# Fitting a helical minibinder to a KTSC domain

The chemical problem at this site was one of mixed character. The target, a bacterial KTSC domain-containing protein, presented a phenylalanine and small hydrophobic side chains among polar loops, with arginines and a lysine close by. A binder had to cover the greasy parts without leaving charges or backbone groups buried and unpaired. Every structure and every effect on binding described here was computed, and none was measured.

Target sequence: MPSSVIRRFSYDEPRRRLRVTFVSGDVYEYDGVPPEVNSAFREAFSKGRFFGPNIRDRYPFRRVERGLHAE

Starting binder, 94 residues: SEEEIREIRRAIRRLRRFVRRARRRLENGEVDEEEALEDLSVDVDELAESMPMPESIWPRLEEAYKEIRNKARDYLEAFRELERFRERMLRELQ

This is the structural model for those sequences.
């Protein structure tokens, strides 16, 4: 499970895909996120409190690799 | 209750400090606007996790935070307009 604290996020509107980076460095992508949900997310006072019930619990997702690894 | 009022006041004071620090760092060039907003978002969520509060007070905190952020944004816009004006005047003196 990712950390509850979100570092940043970005939204690909044509694909309706939300990418969320946590302070842990973990990255997740959420599919099928409507633009109006992304707008509400951006306006939310607490990103973490909005994210759980409105995004994490509602949309399919995948974990993305945390960037390039040193061998 | 009396304890809830004290917690709300404490939370608002912390929110003001977060915004003031972010504003100062923007003015000093230590961060850009995107970085400042990201830092503030982390600060808010860490505050929310550290201070369990009844659901009923969250709208009041949200309203206060938005007002605090709006005032800070208005200040920064005025600051940036003065910087653009100063730069234009310096170019015209050349």
């Amino acid at each position: 499970m990712p950390s509850s604290v979100i570092r940043r996020f970005s939204y690909d509107e044509p694909r309706r895909r939300l990418r969320v980076t946590f302070v842990s460095g973990d990255v997740y992508e959420y599919d099928g996120v409507p633009p109006e949900v992304n707008s509400a997310f951006r306006e939310a006072f607490s990103k973490g409190r909005f994210f759980g019930p409105n995004i994490r619990d509602r949309y399919p997702f995948r974990r993305v690799e945390r960037g390039l690894h040193a061998e | 209750s009396e304890e809830e009022i004290r917690e709300i006041r404490r939370a608002i004071r912390r929110l003001r400090r977060f915004v003031r620090r972010a504003r100062r760092r923007l003015e000093n060039g230590e961060v850009d606007e995107e970085e400042a907003l990201e830092d503030l978002s982390v600060d808010v969520d860490e505050l929310a996790e550290s201070m369990p509060m009844p659901e009923s007070i969250w709208p009041r905190l949200e309203e206060a935070y938005k007002e605090i952020r709006n005032k800070a944004r208005d200040y920064l816009e005025a600051f940036r307009e003065l910087e653009r004006f100063r730069e234009r005047m310096l170019r015209e003196l050349q």

In the starting model, the binder's helix 2 ran from the target's R7 and R8, across V5, to the stretch from F45 to G48. Helix 3, helped by L15 of helix 1, gathered around the target's F45 and reached its R49. Each step mutated the working design, meaning the best binder up to that point.

## Helix 4, away from the contact surface

The first step was Y75V, at a tyrosine in the binder's helix 4 that had no lasting contact with the target. Incorporating it was predicted to boost affinity, and it entered the working design. The valine made no lasting contact either, but the binder's W58 now rested against the target's S46, and the binder's E62 hydrogen-bonded to the backbone of the target's F45 and S46. The effect was presumably indirect, perhaps a change in how helix 3 settled.

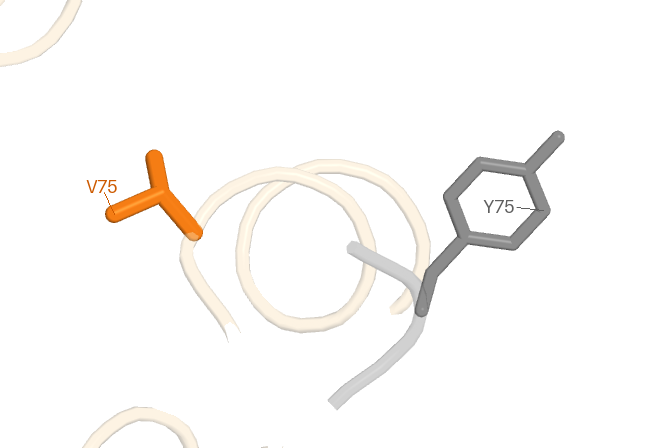
Y75V, with the old binder laid onto the new pose and no target residue near enough to draw; in the close-ups, old side chains are gray, new ones orange and target residues blue. Only one of the repeated predictions is pictured each time, with dashes for its possible hydrogen bonds; the description keeps to bonds found in a majority of the models.

## Helix 2 and the target's N-terminal segment

Next came E49Q, at a binder glutamate that only grazed the target's S4 and V5. My read of the prediction was a large loss in affinity, and the mutation was dropped. The model could no longer place the binder reliably. Such light contacts did not explain that, although giving up negative charge near a basic surface may have contributed.

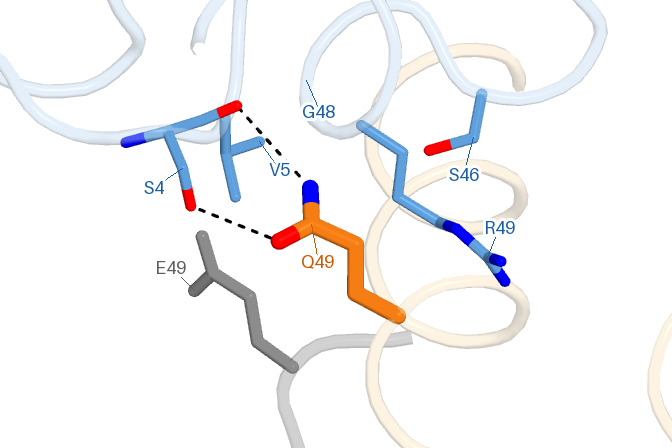
E49Q beside the target's S4, V5 and R49.

E38Q and E55Y were made together. The binder's E38 had lain against the target's R8 and formed a salt bridge with it, while E55 had paired with the target's R49. Judged against the working design, the pair gave much weaker predicted binding and was set aside. Q38 hydrogen-bonded to the backbone of the target's I6 and R7, and Y55 found no stable partner. Other contacts shifted too: the binder's E34 gained a salt bridge to the target's R42, but the binder's D39 lost its own to R7. Removing the ion pairs probably hurt, though the blame could not be divided.

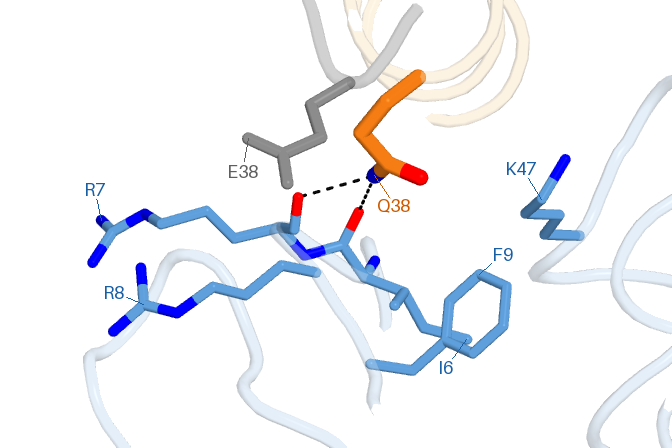
E38Q with the target's I6, R7, R8 and K47.

E38N then changed the partner of the target's R8 on its own. Incorporating it was predicted to reduce affinity sharply, so E38 stayed. The asparagine bonded to the backbone of the target's R7, the binder's D39 again lost its salt bridge, and the binder's V42 came away from the target's R7 and V23. A short, neutral amide apparently could not hold this end of the helix as the glutamate had.

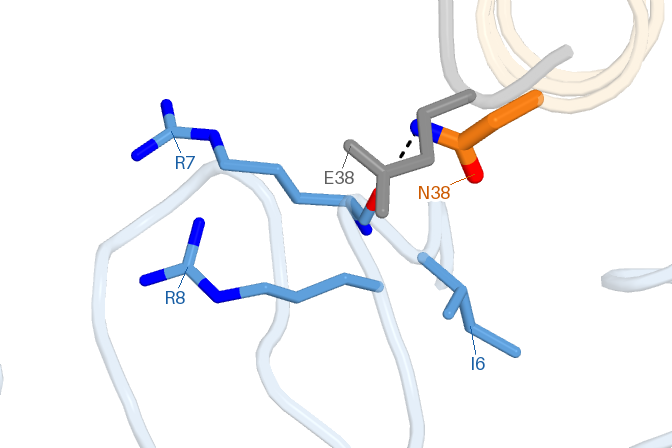
E38N near the target's I6, R7 and R8.

The following step combined V42L and D45N. The binder's V42 had nestled among the target's V5, R7 and V23. The binder's D45 had touched V5 and hydrogen-bonded to the target's S46 and the backbone of G48. I read the computed result as a severe loss in affinity, and neither mutation was kept. No dependable binding mode emerged. Leucine may have crowded its site, or asparagine disturbed the hydrogen bonds; this variant could not say which.

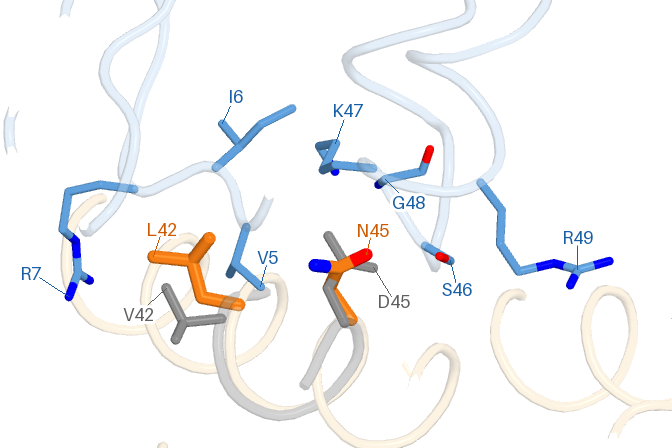
V42L and D45N laid onto the earlier design's pose, with the target's V5, R7, S46 and G48.

S41A removed the hydroxyl from a binder serine that just brushed the target's K47. Against the working design, predicted binding was greatly diminished, and the serine remained. Yet the alanine sat against K47, and the binder's D45 gained a hydrogen bond to that lysine's backbone. The contacts did not account for this outcome.

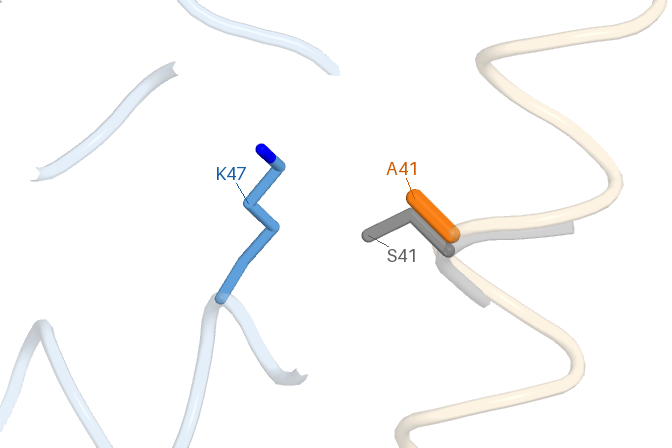
S41A next to the target's K47.

## Helix 3 and the target's F45 and R49

W58A cut back a binder tryptophan that had spanned the target's F45, S46 and R49. The mutation was expected to reduce affinity drastically and was discarded. The complex no longer had a well-defined arrangement. An indole can cover both a phenyl ring and the flank of an arginine, and a methyl group most likely left that surface bare.

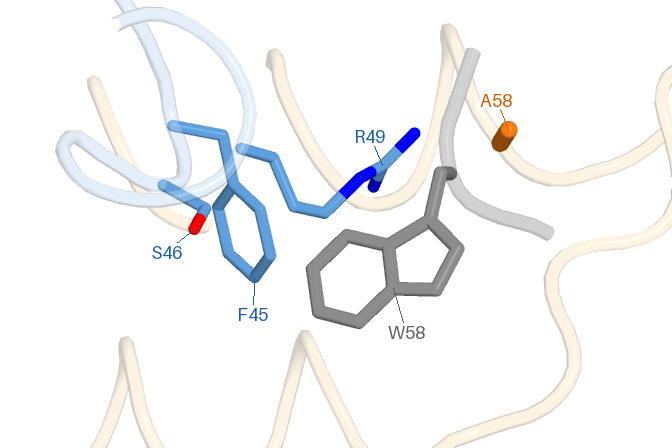
W58A with the target's F45, S46 and R49.

E55A was paired with K66Q. The binder's E55 had formed the salt bridge to the target's R49, while K66 had only skimmed the target's E43. My reading here was a probable loss in affinity, plain but not drastic, and the working design stood. A55 kept only a faint contact with R49, and Q66 lightly touched the target's E43 and A44. The missing salt bridge was the likelier cause, but neither mutation was tested alone.

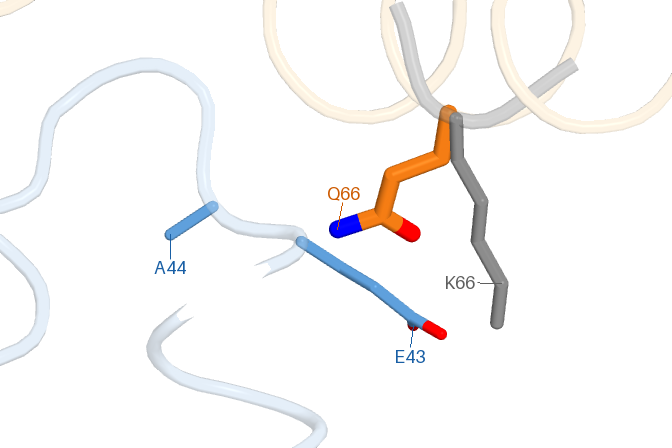
K66Q near the target's E43 and A44.

Then came E38V with L61P, replacing the binder's partner for the target's R8 and a leucine that had leaned on the target's F45. Relative to the working design, modelled binding fell steeply, and both were rejected. The binder's position became uncertain. Valine cannot form an ion pair, and proline tends to break a helix, so either could have been enough.

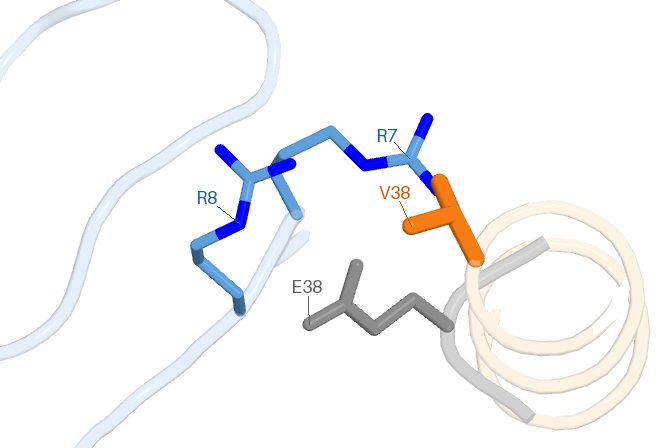
E38V laid onto the earlier design's pose, beside the target's R7 and R8.

## The middle of helix 2 and its acidic flank

D45N was now tried alone, at the binder aspartate that bonded to the target's S46 and G48. Incorporating it was predicted to cut affinity heavily, and D45 was retained. Again there was no trustworthy placement, so this mutation could have accounted for the earlier result with V42L. Asparagine is nearly the same size, which pointed to the carboxylate itself: it carries a charge and accepts hydrogen bonds on both oxygens, as suits a loop offering hydroxyl and backbone donors.

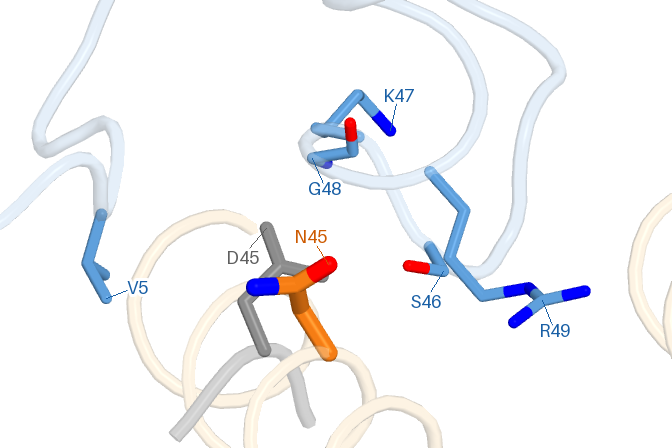
D45N laid onto the earlier design's pose, with the target's V5, S46, K47 and G48.

V44R altered a binder valine that had sat against the target's F45 and S46. I took the prediction as a large drop in affinity, and the valine stayed. The model settled on no convincing complex. A long, charged side chain probably fitted poorly in this hydrophobic spot, especially with the target's K47 nearby.

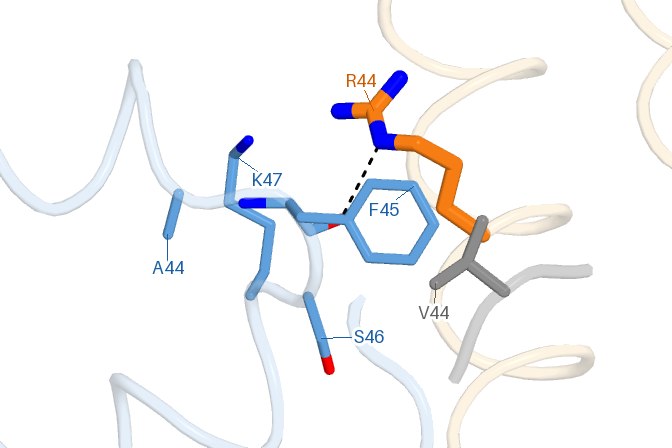
V44R with the target's F45, S46 and K47.

The next step brought back E49Q, this time with A48D. The binder's A48 had made no persistent contact, and E49 had been in glancing contact with the target's S4 and V5. Compared with the working design, the pair improved predicted binding, and both were carried forward. D48 formed a salt bridge with the target's R49, while Q49 kept the same light contacts. Since E49Q alone had fared so badly, the aspartate seemed to make the difference, in effect moving a negative charge to where it had a partner. A48D was never tried alone, so whether the glutamine helped remained open.

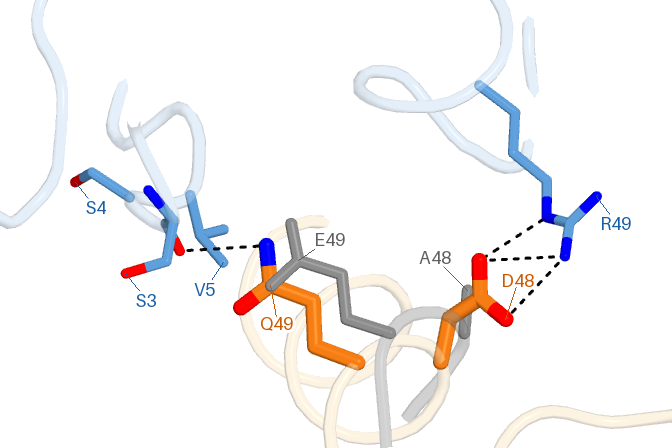
A48D and E49Q with the target's S4, V5 and R49.

E38A and D39N together neutralized the binder residues that paired with the target's R8 and R7, respectively. This was predicted to lower affinity, and both acids were kept. A38 only grazed R7, N39 had no regular contact, and the binder's L61 slipped off the target's F45. The lost ion pairs were the probable cause. The penalty was milder than for E38N, possibly because D48 now helped to anchor the helix, but the different backgrounds made that comparison uncertain.

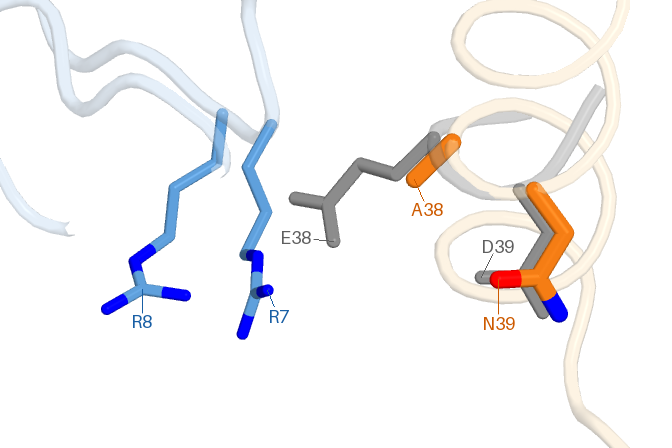
E38A and D39N facing the target's R7 and R8.

## Around the target's F45 and V5

E62D shortened a binder glutamate that had lain over the target's A44 and F45 and bonded to the backbone of F45 and S46. My read of the calculation was no real difference in affinity, and the working design kept E62. The aspartate preserved the hydrogen bond to F45, and the binder's K66 came to rest on the target's E43. Together these may have made up for the shorter reach.

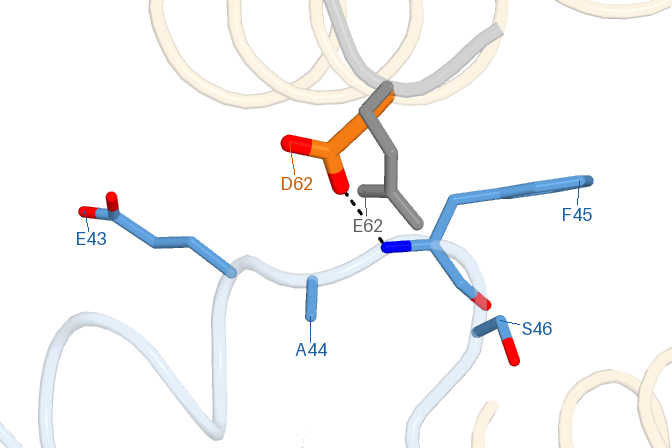
D62, from the mutation E62D, with the target's E43, A44, F45 and S46.

E46R reversed the charge of a binder residue lying against the target's V5. Judged against the working design, it left predicted binding about the same and was not adopted. The arginine lay against V5 as well, suggesting that the contact relied on the aliphatic stem common to both side chains.

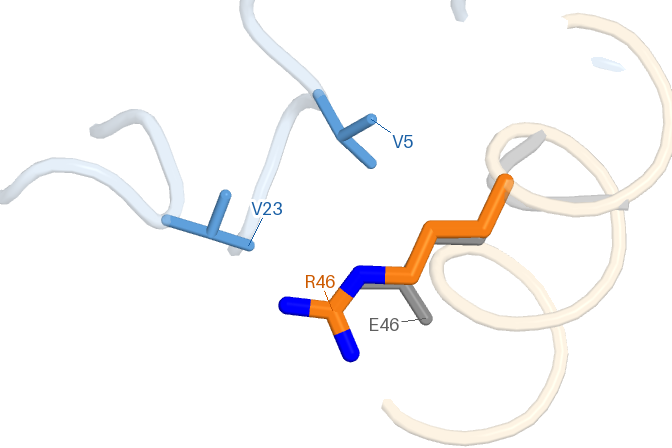
E46R near the target's V5 and V23.

D45F put an aromatic ring in place of the binder aspartate that touched the target's V5 and bonded to S46 and G48. Incorporating it was predicted to reduce affinity greatly, so it was left out. The binder could not be located with any assurance. Like asparagine, phenylalanine lacked the carboxylate, and it probably added crowding against the loop.

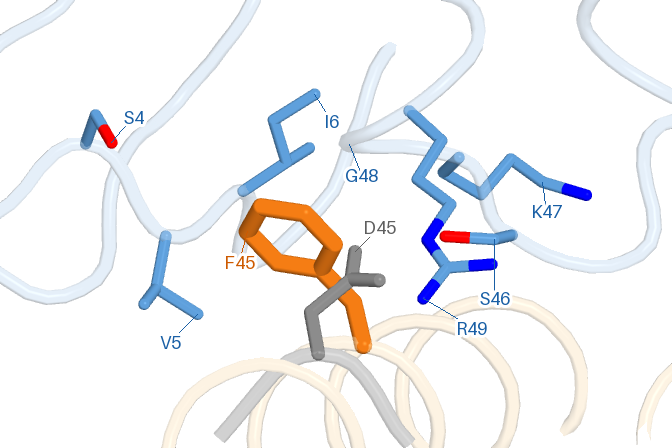
D45F with the target's V5, S46, K47 and G48.

R86F changed an arginine in the binder's helix 4 that had no sustained contact with the target. I read the prediction as a gain in affinity, and the mutation joined the working design. The new ring made only slight contact with the target's F45. It may have extended the hydrophobic surroundings of that residue, or the benefit may have come from shedding a positive charge; so light a contact could not settle it.

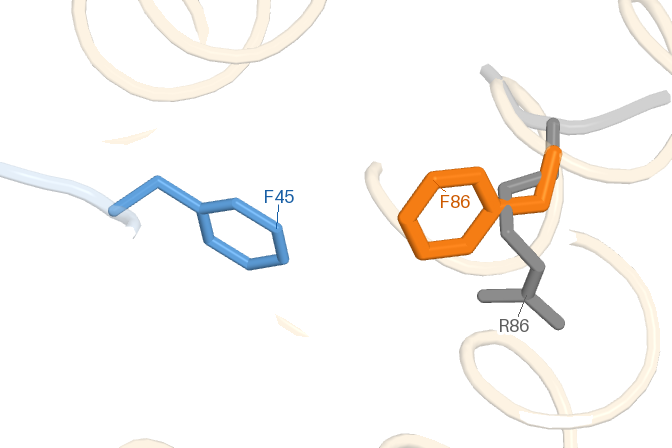
R86F near the target's F45.

## The interface as a whole

The best design carried A48D, E49Q, Y75V and R86F. Its predicted binding was far better than that of the starting binder, and its interface was modelled with confidence.

Final binder: SEEEIREIRRAIRRLRRFVRRARRRLENGEVDEEEALEDLSVDVDELDQSMPMPESIWPRLEEAYKEIRNKARDVLEAFRELERFFERMLRELQ

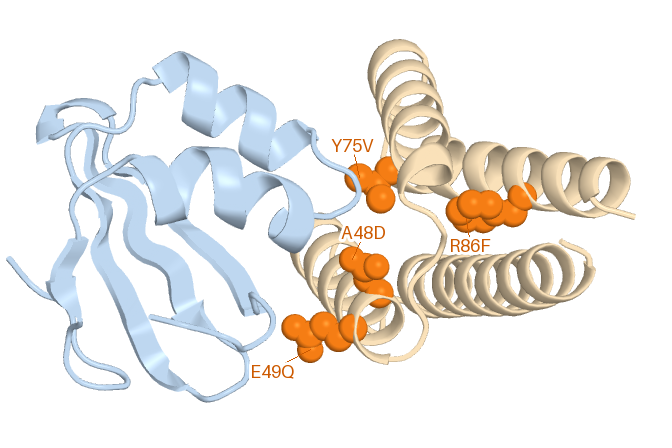
The final complex, with the target pale blue, the binder pale orange and side chains that differ from the start shown as orange spheres.

The predictions favored a hydrophobic enclosure for the target's F45, built from the binder's L15, V44, W58, L61 and Y65, with a large aromatic at 58 and a compact nonpolar residue at 44. They favored aspartate at binder position 45 for the target's S46 and G48, and acids facing the arginines: E38 for R8, D39 for R7, and D48 and E55 for R49. The evidence at 39, 48 and 55 came from paired mutations. Binder position 62 accepted either acid, position 46 accepted a long side chain of either charge, and helix 4 did better with valine at 75 and phenylalanine at 86.

The changes to avoid, by these predictions, were removing the carboxylate at binder position 38 or 45, putting arginine at 44, and trimming W58 to alanine. The same went for S41A, and for E49Q without the neighboring D48, even though both positions had looked peripheral.